Designing a nanobody against a YdhG-like protein

A tryptophan on a loop is the landmark of this site on a YdhG-like domain-containing protein from Actinomycetes. Beside it lie strands bearing histidine, serine and tyrosine side chains, and a loop in which an arginine sits between two glycines.

Target sequence: MAATGLRGPRRREAIVSATQFDTVKEYLDSFPDDVAEVLRQVQDRIRAAAPGADEVISYGIPTMRLEGRNLVHFAGWRHHVSIYPVPDDVSSLEPEIDRYLAGRGTLKLPLSEPMPLELIEKVAHLLVAQNTR

Starting nanobody: EVQLVESGGGLVQAGGSLRLFCAASGFTLSFYNIAWLRQAPGKRREWVALIFGDEMRGYADSVKDRFTISRDNAKNTVSLQMNSLKPEDTAIYFCARIRGNEPSLWGQGTQVTVSS

Backbone model:
């Protein structure tokens, strides 16, 4: 990952070389300070929706596990934050969520804009609700 | 109907290369996270590579820098390029669609055998 990817000119698609991290803290600390702060804010909002969730690295990225099952993943990219998965029913979050949907599997949240932390927390609440069925 | 079909497996000498393909019918691959998993004789099925809807890719440590997962949206396929193959890469390789955080659909698998 280029050290200046958030500030330098966007040349072309950057291939993120995933360093294997043992903990979510190590993962977050590997980013530039401004991106790491955004990722911690995302982490905090997911924590708020899922108190008691375990935080692990799964598939190479931060993962919240609830009752032994993966609940949600989040990851930093060069120009965006991703959240996986998208809840099965997001109708209560429309139309705001629509612009962030990347298919059925991903919320793609640009780093060039204020992070929609309230929406992220609502998404996490929906994932908790569908996961406790 | 909805299915995944793996192909491209075979017998290869250590140090060689293979490319596996996973073709989807009945659904759009780019809407889902797609994984390659493998199961060696007498072992548990383990993940190998994952491609997300935003094209982020993850790899198991044992295959990092040797394997590359790719998606071709026009062909509705995912591929796994496997280079510098080792005997321990011998396994049945499966393509899986991930919904939520769990595999929701698997193919039948394709055998890869790496001889020394």
């Amino acid at each position: 990952m280029a050290a200046t990817g958030l500030r330098g000119p966007r040349r072309r698609e950057a291939i993120v070389s995933a360093t294997q991290f043992d903990t979510v803290k190590e993962y977050l600390d590997s980013f530039p300070d401004d991106v790491a702060e955004v990722l911690r804010q995302v982490q905090d909002r997911i924590r708020a929706a899922a108190p008691g969730a375990d935080e692990v690295i799964s598939y190479g990225i931060p993962t919240m596990r609830l009752e032994g099952r993966n609940l949600v993943h989040f990851a930093g990219w060069r120009h965006h934050v991703s959240i996986y998965p998208v809840p099965d029913d997001v109708s209560s979050l429309e139309p705001e969520i629509d612009r962030y949907l990347a298919g059925r599997g991903t919320l793609k949240l640009p780093l060039s804009e204020p992070m929609p932390l309230e929406l992220i927390e609502k998404v996490a609440h929906l994932l908790v609700a569908q996961n406790t069925r | 109907e909805v299915q995944l079909v793996e192909s491209g497996g075979g017998l290869v000498q250590a140090g060689g290369s293979l490319r596996l393909f996973c073709a989807a019918s009945g659904f759009t691959l780019s809407f889902y996270n797609i994984a390659w998993l493998r199961q060696a004789p007498g072992k548990r099925r383990e993940w190998v590579a994952l491609i997300f809807g935003d094209e982020m890719r993850g790899y198991a440590d044992s295959v990092k820098d040797r394997f590359t997962i790719s998606r071709d949206n026009a062909k509705n396929t995912v591929s796994l390029q496997m280079n510098s193959l080792k005997p321990e890469d011998t396994a049945i390789y499966f393509c899986a669609r991930i919904r939520g955080n769990e595999p929701s659909l698997w193919g039948q698998g394709t055998q890869v055998t790496v001889s020394s």

Every structure and outcome here reflects a computer model's prediction of the interface, and none was measured in a laboratory. Numbering runs sequentially along each chain and follows no antibody scheme. In each trial, a script made substitutions in the best nanobody so far, called the parent, all within its binding loops, CDR1 to CDR3.

Trial 1 made Tyr32Thr + Leu50Asn + Tyr59Arg. In CDR1, Tyr32 had rested against target Arg104. In CDR2, Leu50 had touched target Tyr59, while the binder's own Tyr59 had no regular partner. The set was expected to hurt badly. No reliable binding arrangement emerged, perhaps because two packing side chains had become small and polar.

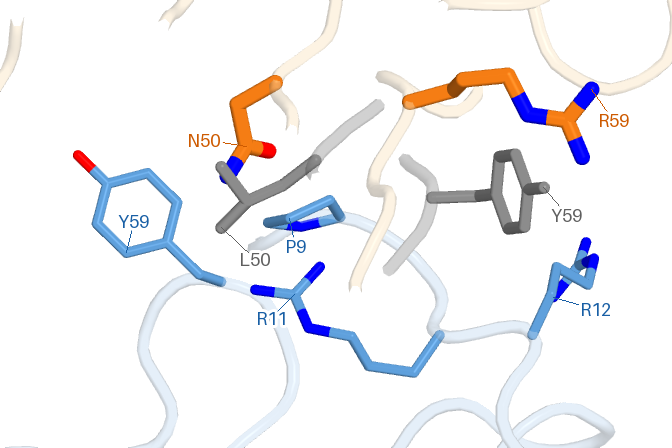
Tyr59Arg and Leu50Asn near target Arg11, Arg12 and Tyr59, with old side chains in gray, new ones in orange and target residues in blue. These views use one predicted model apiece and draw its polar contacts as dashes; the text follows the consensus of the predictions, so the two can differ.

Trial 2 changed CDR2 with Leu50Tyr + Gly53Gln + Glu55Ile. Leu50 had leaned on target Tyr59, while Gly53 and Glu55 had grazed target Thr106 and Trp77, respectively. This too was expected to hurt greatly. The nanobody could not be placed with confidence, and added bulk at positions 50 and 53 may have crowded the interface.

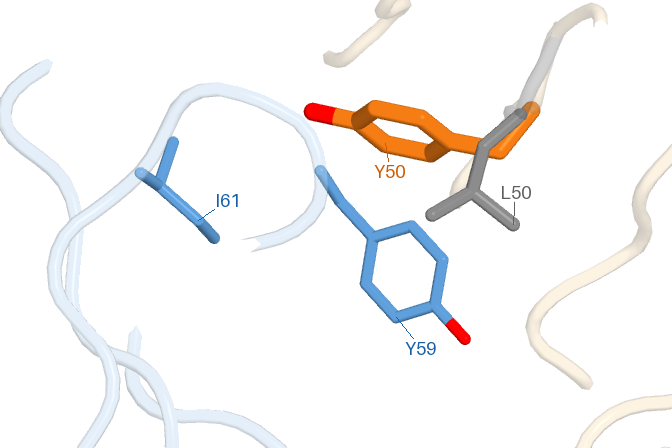
Leu50Tyr overlaid on the parent's pose, beside target Tyr59 and Ile61.

Trial 3 tested Arg57Ser alone, replacing a CDR2 arginine with no lasting target contact. It was expected to help, and the variant became the parent. Ser57 only brushed target Trp77. Binder Asp54 gained contact with target Lys108 but lost its hydrogen bonds to Trp77 and Tyr84, and binder Met56 reached target His80. Removing a long, charged side chain may have let the loop settle differently.

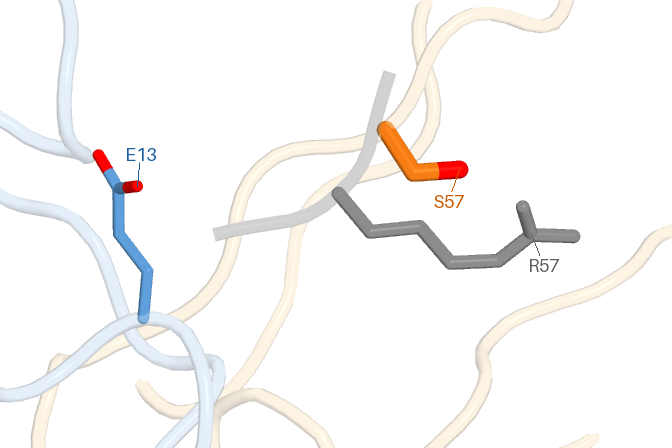
Arg57Ser, shown with target Glu13.

Trial 4 spanned all three loops with Ser30Thr + Met56Val + Arg99Phe. Ser30 had skimmed target Gly103, Met56 had lain against target Trp77 and His80, and Arg99 had formed a salt bridge with target Asp88. Together they were expected to hurt severely, leaving the pose uncertain. The lost charge pair or valine's branched shape could have contributed.

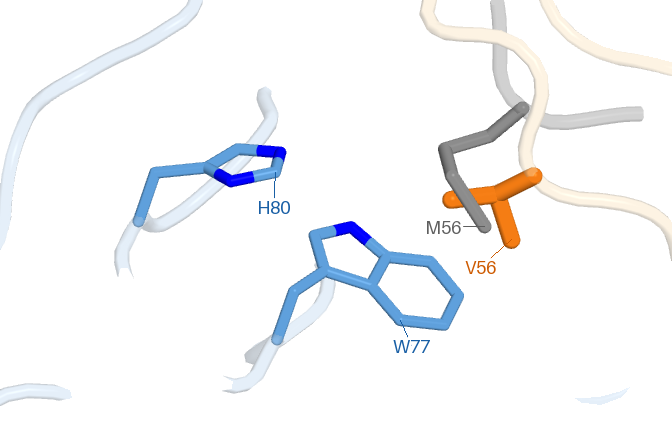
Met56Val beside target Trp77 and His80.

Trial 5 made the single substitution Asp54Leu in CDR2. The aspartate had hydrogen-bonded to target His80 and Ser82 and touched Thr106 and Lys108. By itself, the change was expected to hurt a great deal, and no dependable complex was predicted. Leucine has a similar shape but no side-chain oxygens, which suggested that this spot needed polar chemistry.

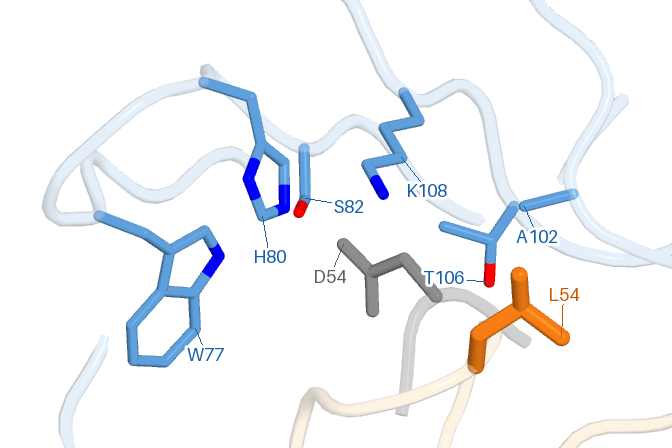
Asp54Leu overlaid on the parent's pose, among target His80, Ser82, Thr106 and Lys108.

Trial 6 combined Asn33Lys + Gly53Asn + Ser57Asn. Asn33 in CDR1 had hydrogen-bonded to target Thr106 and the Gly105 backbone. The backbone of Gly53 had also bonded to Thr106, and Ser57 had brushed target Trp77. The combination was expected to hurt sharply. With no trustworthy pose to inspect, one guess was that the longer side chains disturbed close bonding along the target loop.

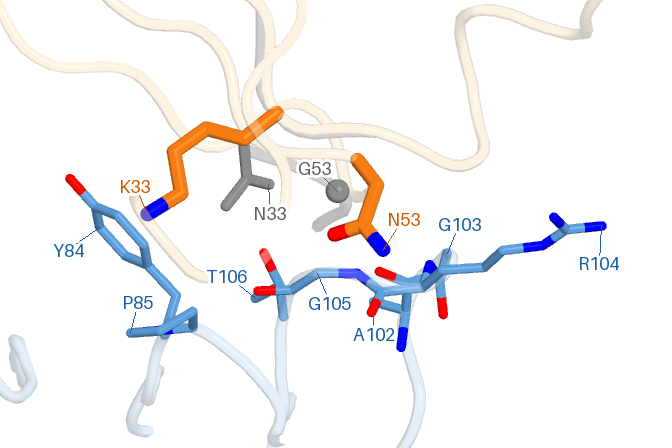
Asn33Lys and Gly53Asn overlaid on the parent's pose, near target Tyr84 and Ala102 through Thr106.

Trial 7 introduced Phe31Glu + Gly53Thr + Asn101Ile. Phe31 in CDR1 had met target Arg104 through packing and a backbone hydrogen bond, and Gly53 had bonded to target Thr106. Asn101 in CDR3 had bonded to target His73 and the backbones of Asn70 and Leu71. These substitutions were expected to help, and all were carried forward. Glu31 kept the backbone bond, while Ile101 lay against target Leu71 and Pro85. Thr53 hydrogen-bonded to the backbones of target Ala102, Gly105 and Thr106, and Asp54 regained target Tyr84. Threonine's small hydroxyl-bearing side chain plausibly suited the exposed backbone, though its effect was not isolated.

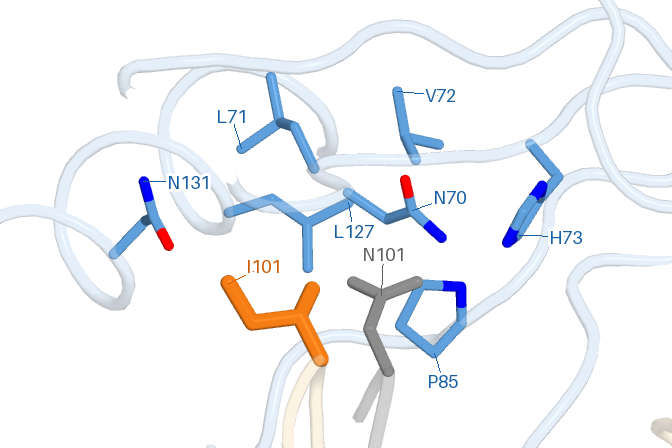
Asn101Ile among target Asn70, Leu71, His73 and Pro85.

Trial 8 made Asn33His + Asp54Asn + Ser57Thr. Asn33 had bonded to target Gly105, Asp54 to target His80, Ser82, Tyr84 and Thr106, and Ser57 had just reached target Val16. The trio was expected to hurt heavily, and the binding mode became unclear. Losing the negative charge near target His80 and Lys108 may have mattered, as may fitting a ring at position 33.

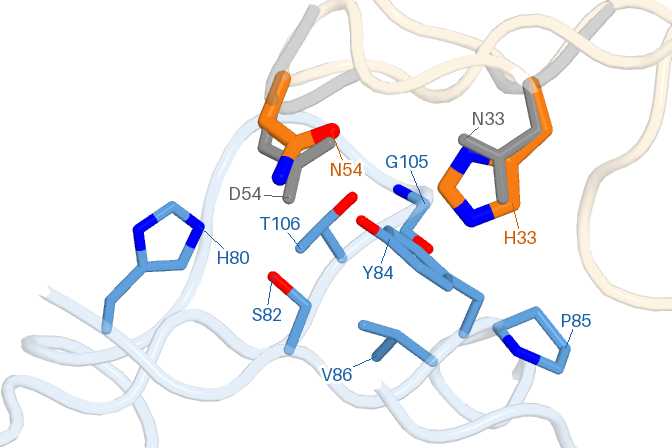
Asp54Asn and Asn33His overlaid on the parent's pose, with target His80, Ser82, Tyr84 and Gly105.

Trial 9 tried Asn33Asp + Gly100Ile + Glu102Asp. Asn33 had bonded to the target's Gly105 backbone. In CDR3, Gly100 had lightly touched target Pro85, Asp88 and Gln130, and Glu102 had formed a salt bridge with target Arg69. Again the changes were expected to hurt badly, with no convincing placement. Possible causes were aspartate's inability to donate a side-chain hydrogen bond and isoleucine's bulk.

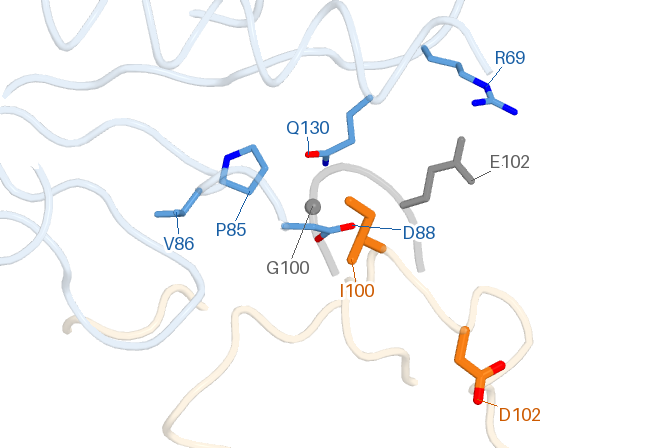
Gly100Ile and Glu102Asp overlaid on the parent's pose, near target Arg69, Pro85, Asp88 and Gln130.

Trial 10 brought Tyr32Arg + Asp54Glu + Gly100Leu. Tyr32 had packed against and bonded to target Arg104, Asp54 had held target His80, Ser82 and Tyr84, and Gly100 had skirted target Pro85. This set was expected to hurt greatly. The pose was unresolved, but arginine would have faced a like charge, and glutamate may have overreached the aspartate's partners.

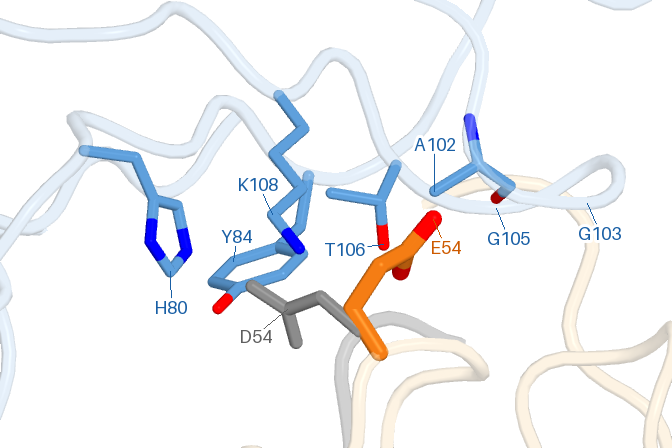
Asp54Glu overlaid on the parent's pose, among target His80, Tyr84, Thr106 and Lys108.

Trial 11 made Thr53Pro + Asp54Pro + Arg99Ile. Thr53 and Asp54 had supplied hydrogen bonds to the target's loop and strands, while Arg99 had sat near the like charge of target Arg104. Although it removed that repulsion, the combination was expected to hurt severely. No reliable complex remained, probably because consecutive prolines stripped CDR2 of bonding groups and constrained its backbone.

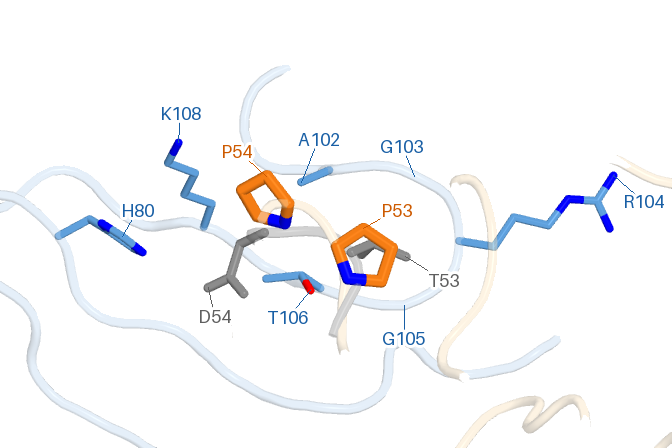
Thr53Pro and Asp54Pro overlaid on the parent's pose, with target His80, Ala102, Thr106 and Lys108.

Trial 12 combined Phe52Leu + Ile101Asn + Glu102Arg. Phe52 in CDR2 had contacted target Ile61 and Tyr84, Ile101 had touched target Leu71 and Pro85, and Glu102 had paired with target Arg69. The result was expected to help and became the parent. The pose shifted, Leu52 kept Tyr84, and binder Leu50 joined it there. Asn101 recovered its earlier hydrogen bonds, while Thr53 lost its bond to target Gly105 and Asp54 its bond to Tyr84. Arg102 now faced a like charge in Arg69, a cost that the gains presumably outweighed.

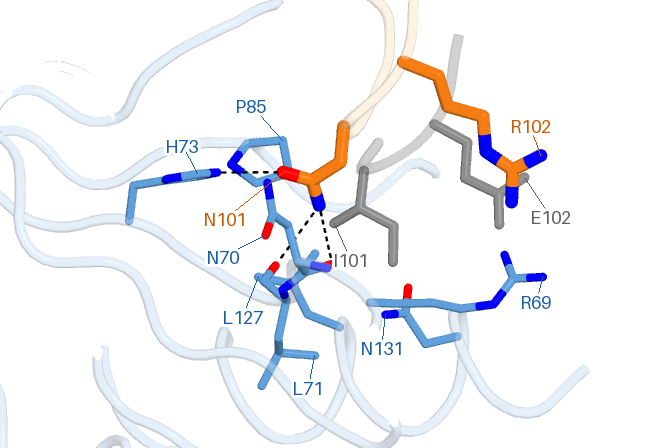
Ile101Asn and Glu102Arg near target Arg69, Asn70, Leu71 and His73.

Trial 13 tested Glu31Asp + Thr53Gly + Met56Gly. Glu31 had shared a backbone bond with target Arg104, Thr53 had bonded to target Ala102 and Thr106, and Met56 had rested on target Trp77 and His80. These were expected to hurt. In a shifted pose, Asp31 kept its bond, but both glycines made only glancing contact, and binder Tyr32, Asn33 and Asn101 each lost an interaction. The missing threonine bonds were a likely contributor.

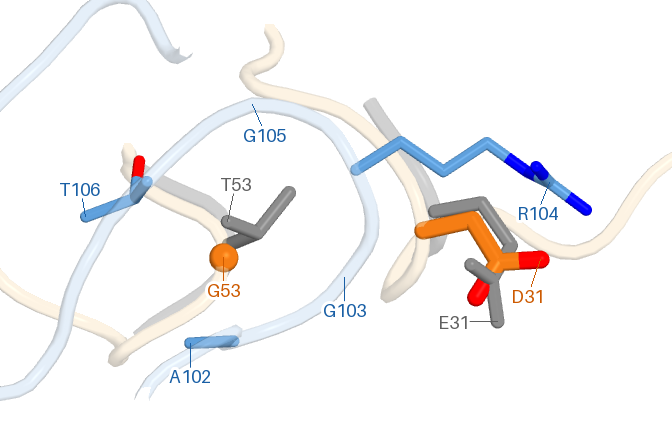
Thr53Gly and Glu31Asp along target Ala102 through Thr106.

Trial 14 made Ile34Met + Met56Gly + Ser57Lys. Ile34 in CDR1 had lacked a consistent target partner, Met56 had met target Trp77 and His80, and Ser57 had grazed Trp77. Expected to help, this set was carried forward. Met34 still had no steady partner, Gly56 skimmed Trp77, and Lys57 skimmed target Ile61 and Trp77. The contacts did not explain the gain, but it suggested that Met56Gly alone had not caused the previous setback.

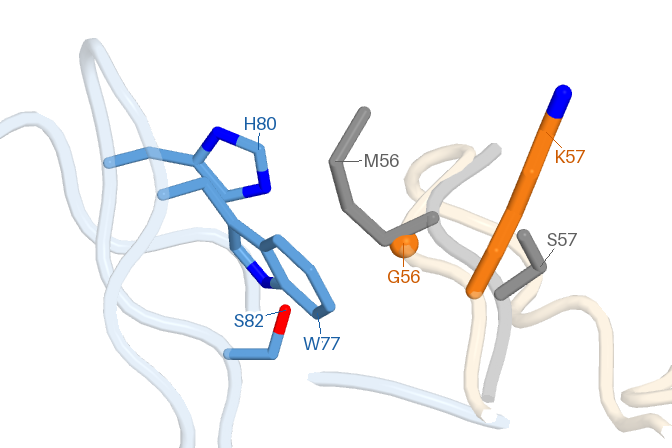
Met56Gly and Ser57Lys near target Trp77, His80 and Ser82.

Trial 15 introduced Tyr32Leu + Thr53His + Gly58Arg. Tyr32 had lain against target Arg104, Thr53 had bonded to target Ala102 and Thr106, and Gly58 in CDR2 had brushed target Tyr59 and Ile61. The substitutions were expected to hurt a great deal. No credible pose was found, possibly because histidine and arginine were too large for these close approaches.

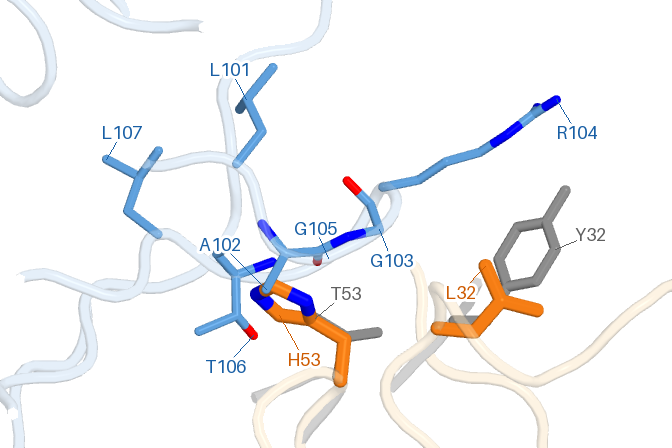
Thr53His and Tyr32Leu overlaid on the parent's pose, with target Ala102, Arg104 and Thr106.

Trial 16 tested Gly56Val alone, where glycine had made faint contact with target Trp77. It was expected to hurt badly. Valine did pack against Trp77, but binder Asp54 lost its packing with target His80, and the backbone bond between binder Tyr59 and target Tyr59 disappeared. Since the larger methionine had been tolerated, branching next to the backbone seemed a likelier problem than size.

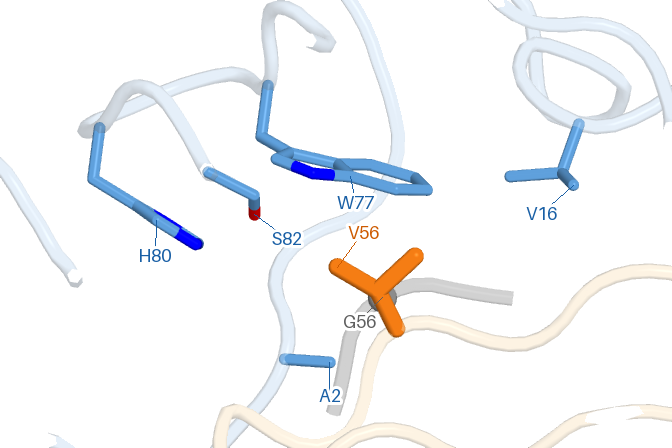
Gly56Val beside target Trp77, His80 and Ser82.

The best design came from trial 14 and was predicted to be far better than the start. It carried Phe31Glu + Ile34Met + Phe52Leu + Gly53Thr + Met56Gly + Arg57Lys + Glu102Arg.

Final nanobody: EVQLVESGGGLVQAGGSLRLFCAASGFTLSEYNMAWLRQAPGKRREWVALILTDEGKGYADSVKDRFTISRDNAKNTVSLQMNSLKPEDTAIYFCARIRGNRPSLWGQGTQVTVSS

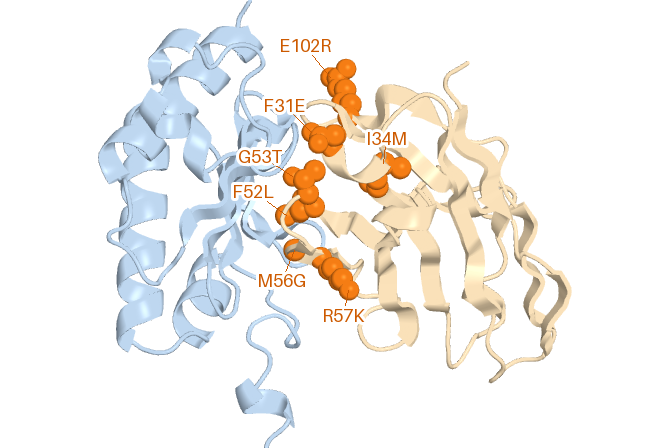
The final complex, with the target in pale blue, the binder in pale orange and side chains that differ from the start as orange spheres.

The predictions favored a binder built around short polar side chains. Asp54 engaged target His80 and Ser82, Thr53 and Asn33 bonded to the target loop from Ala102 to Thr106, and Asn101 reached target Asn70, Leu71 and His73, although isoleucine was tolerated there. Around them, the favored packing was aromatic or aliphatic: Tyr32 on target Arg104, Leu50 and Leu52 on target Tyr84, and framework Trp47 on target Tyr59.

The clearest things to avoid were leucine at binder position 54 and valine at 56, each tested alone. Combined substitutions also argued, less directly, against any other replacement of Asp54, against replacing Tyr32, Asn33, Leu50 or Arg99, and against bulky residues at 53 or 100. Beside the target's tryptophan, the predictions favored a flexible residue at 56, either glycine or methionine.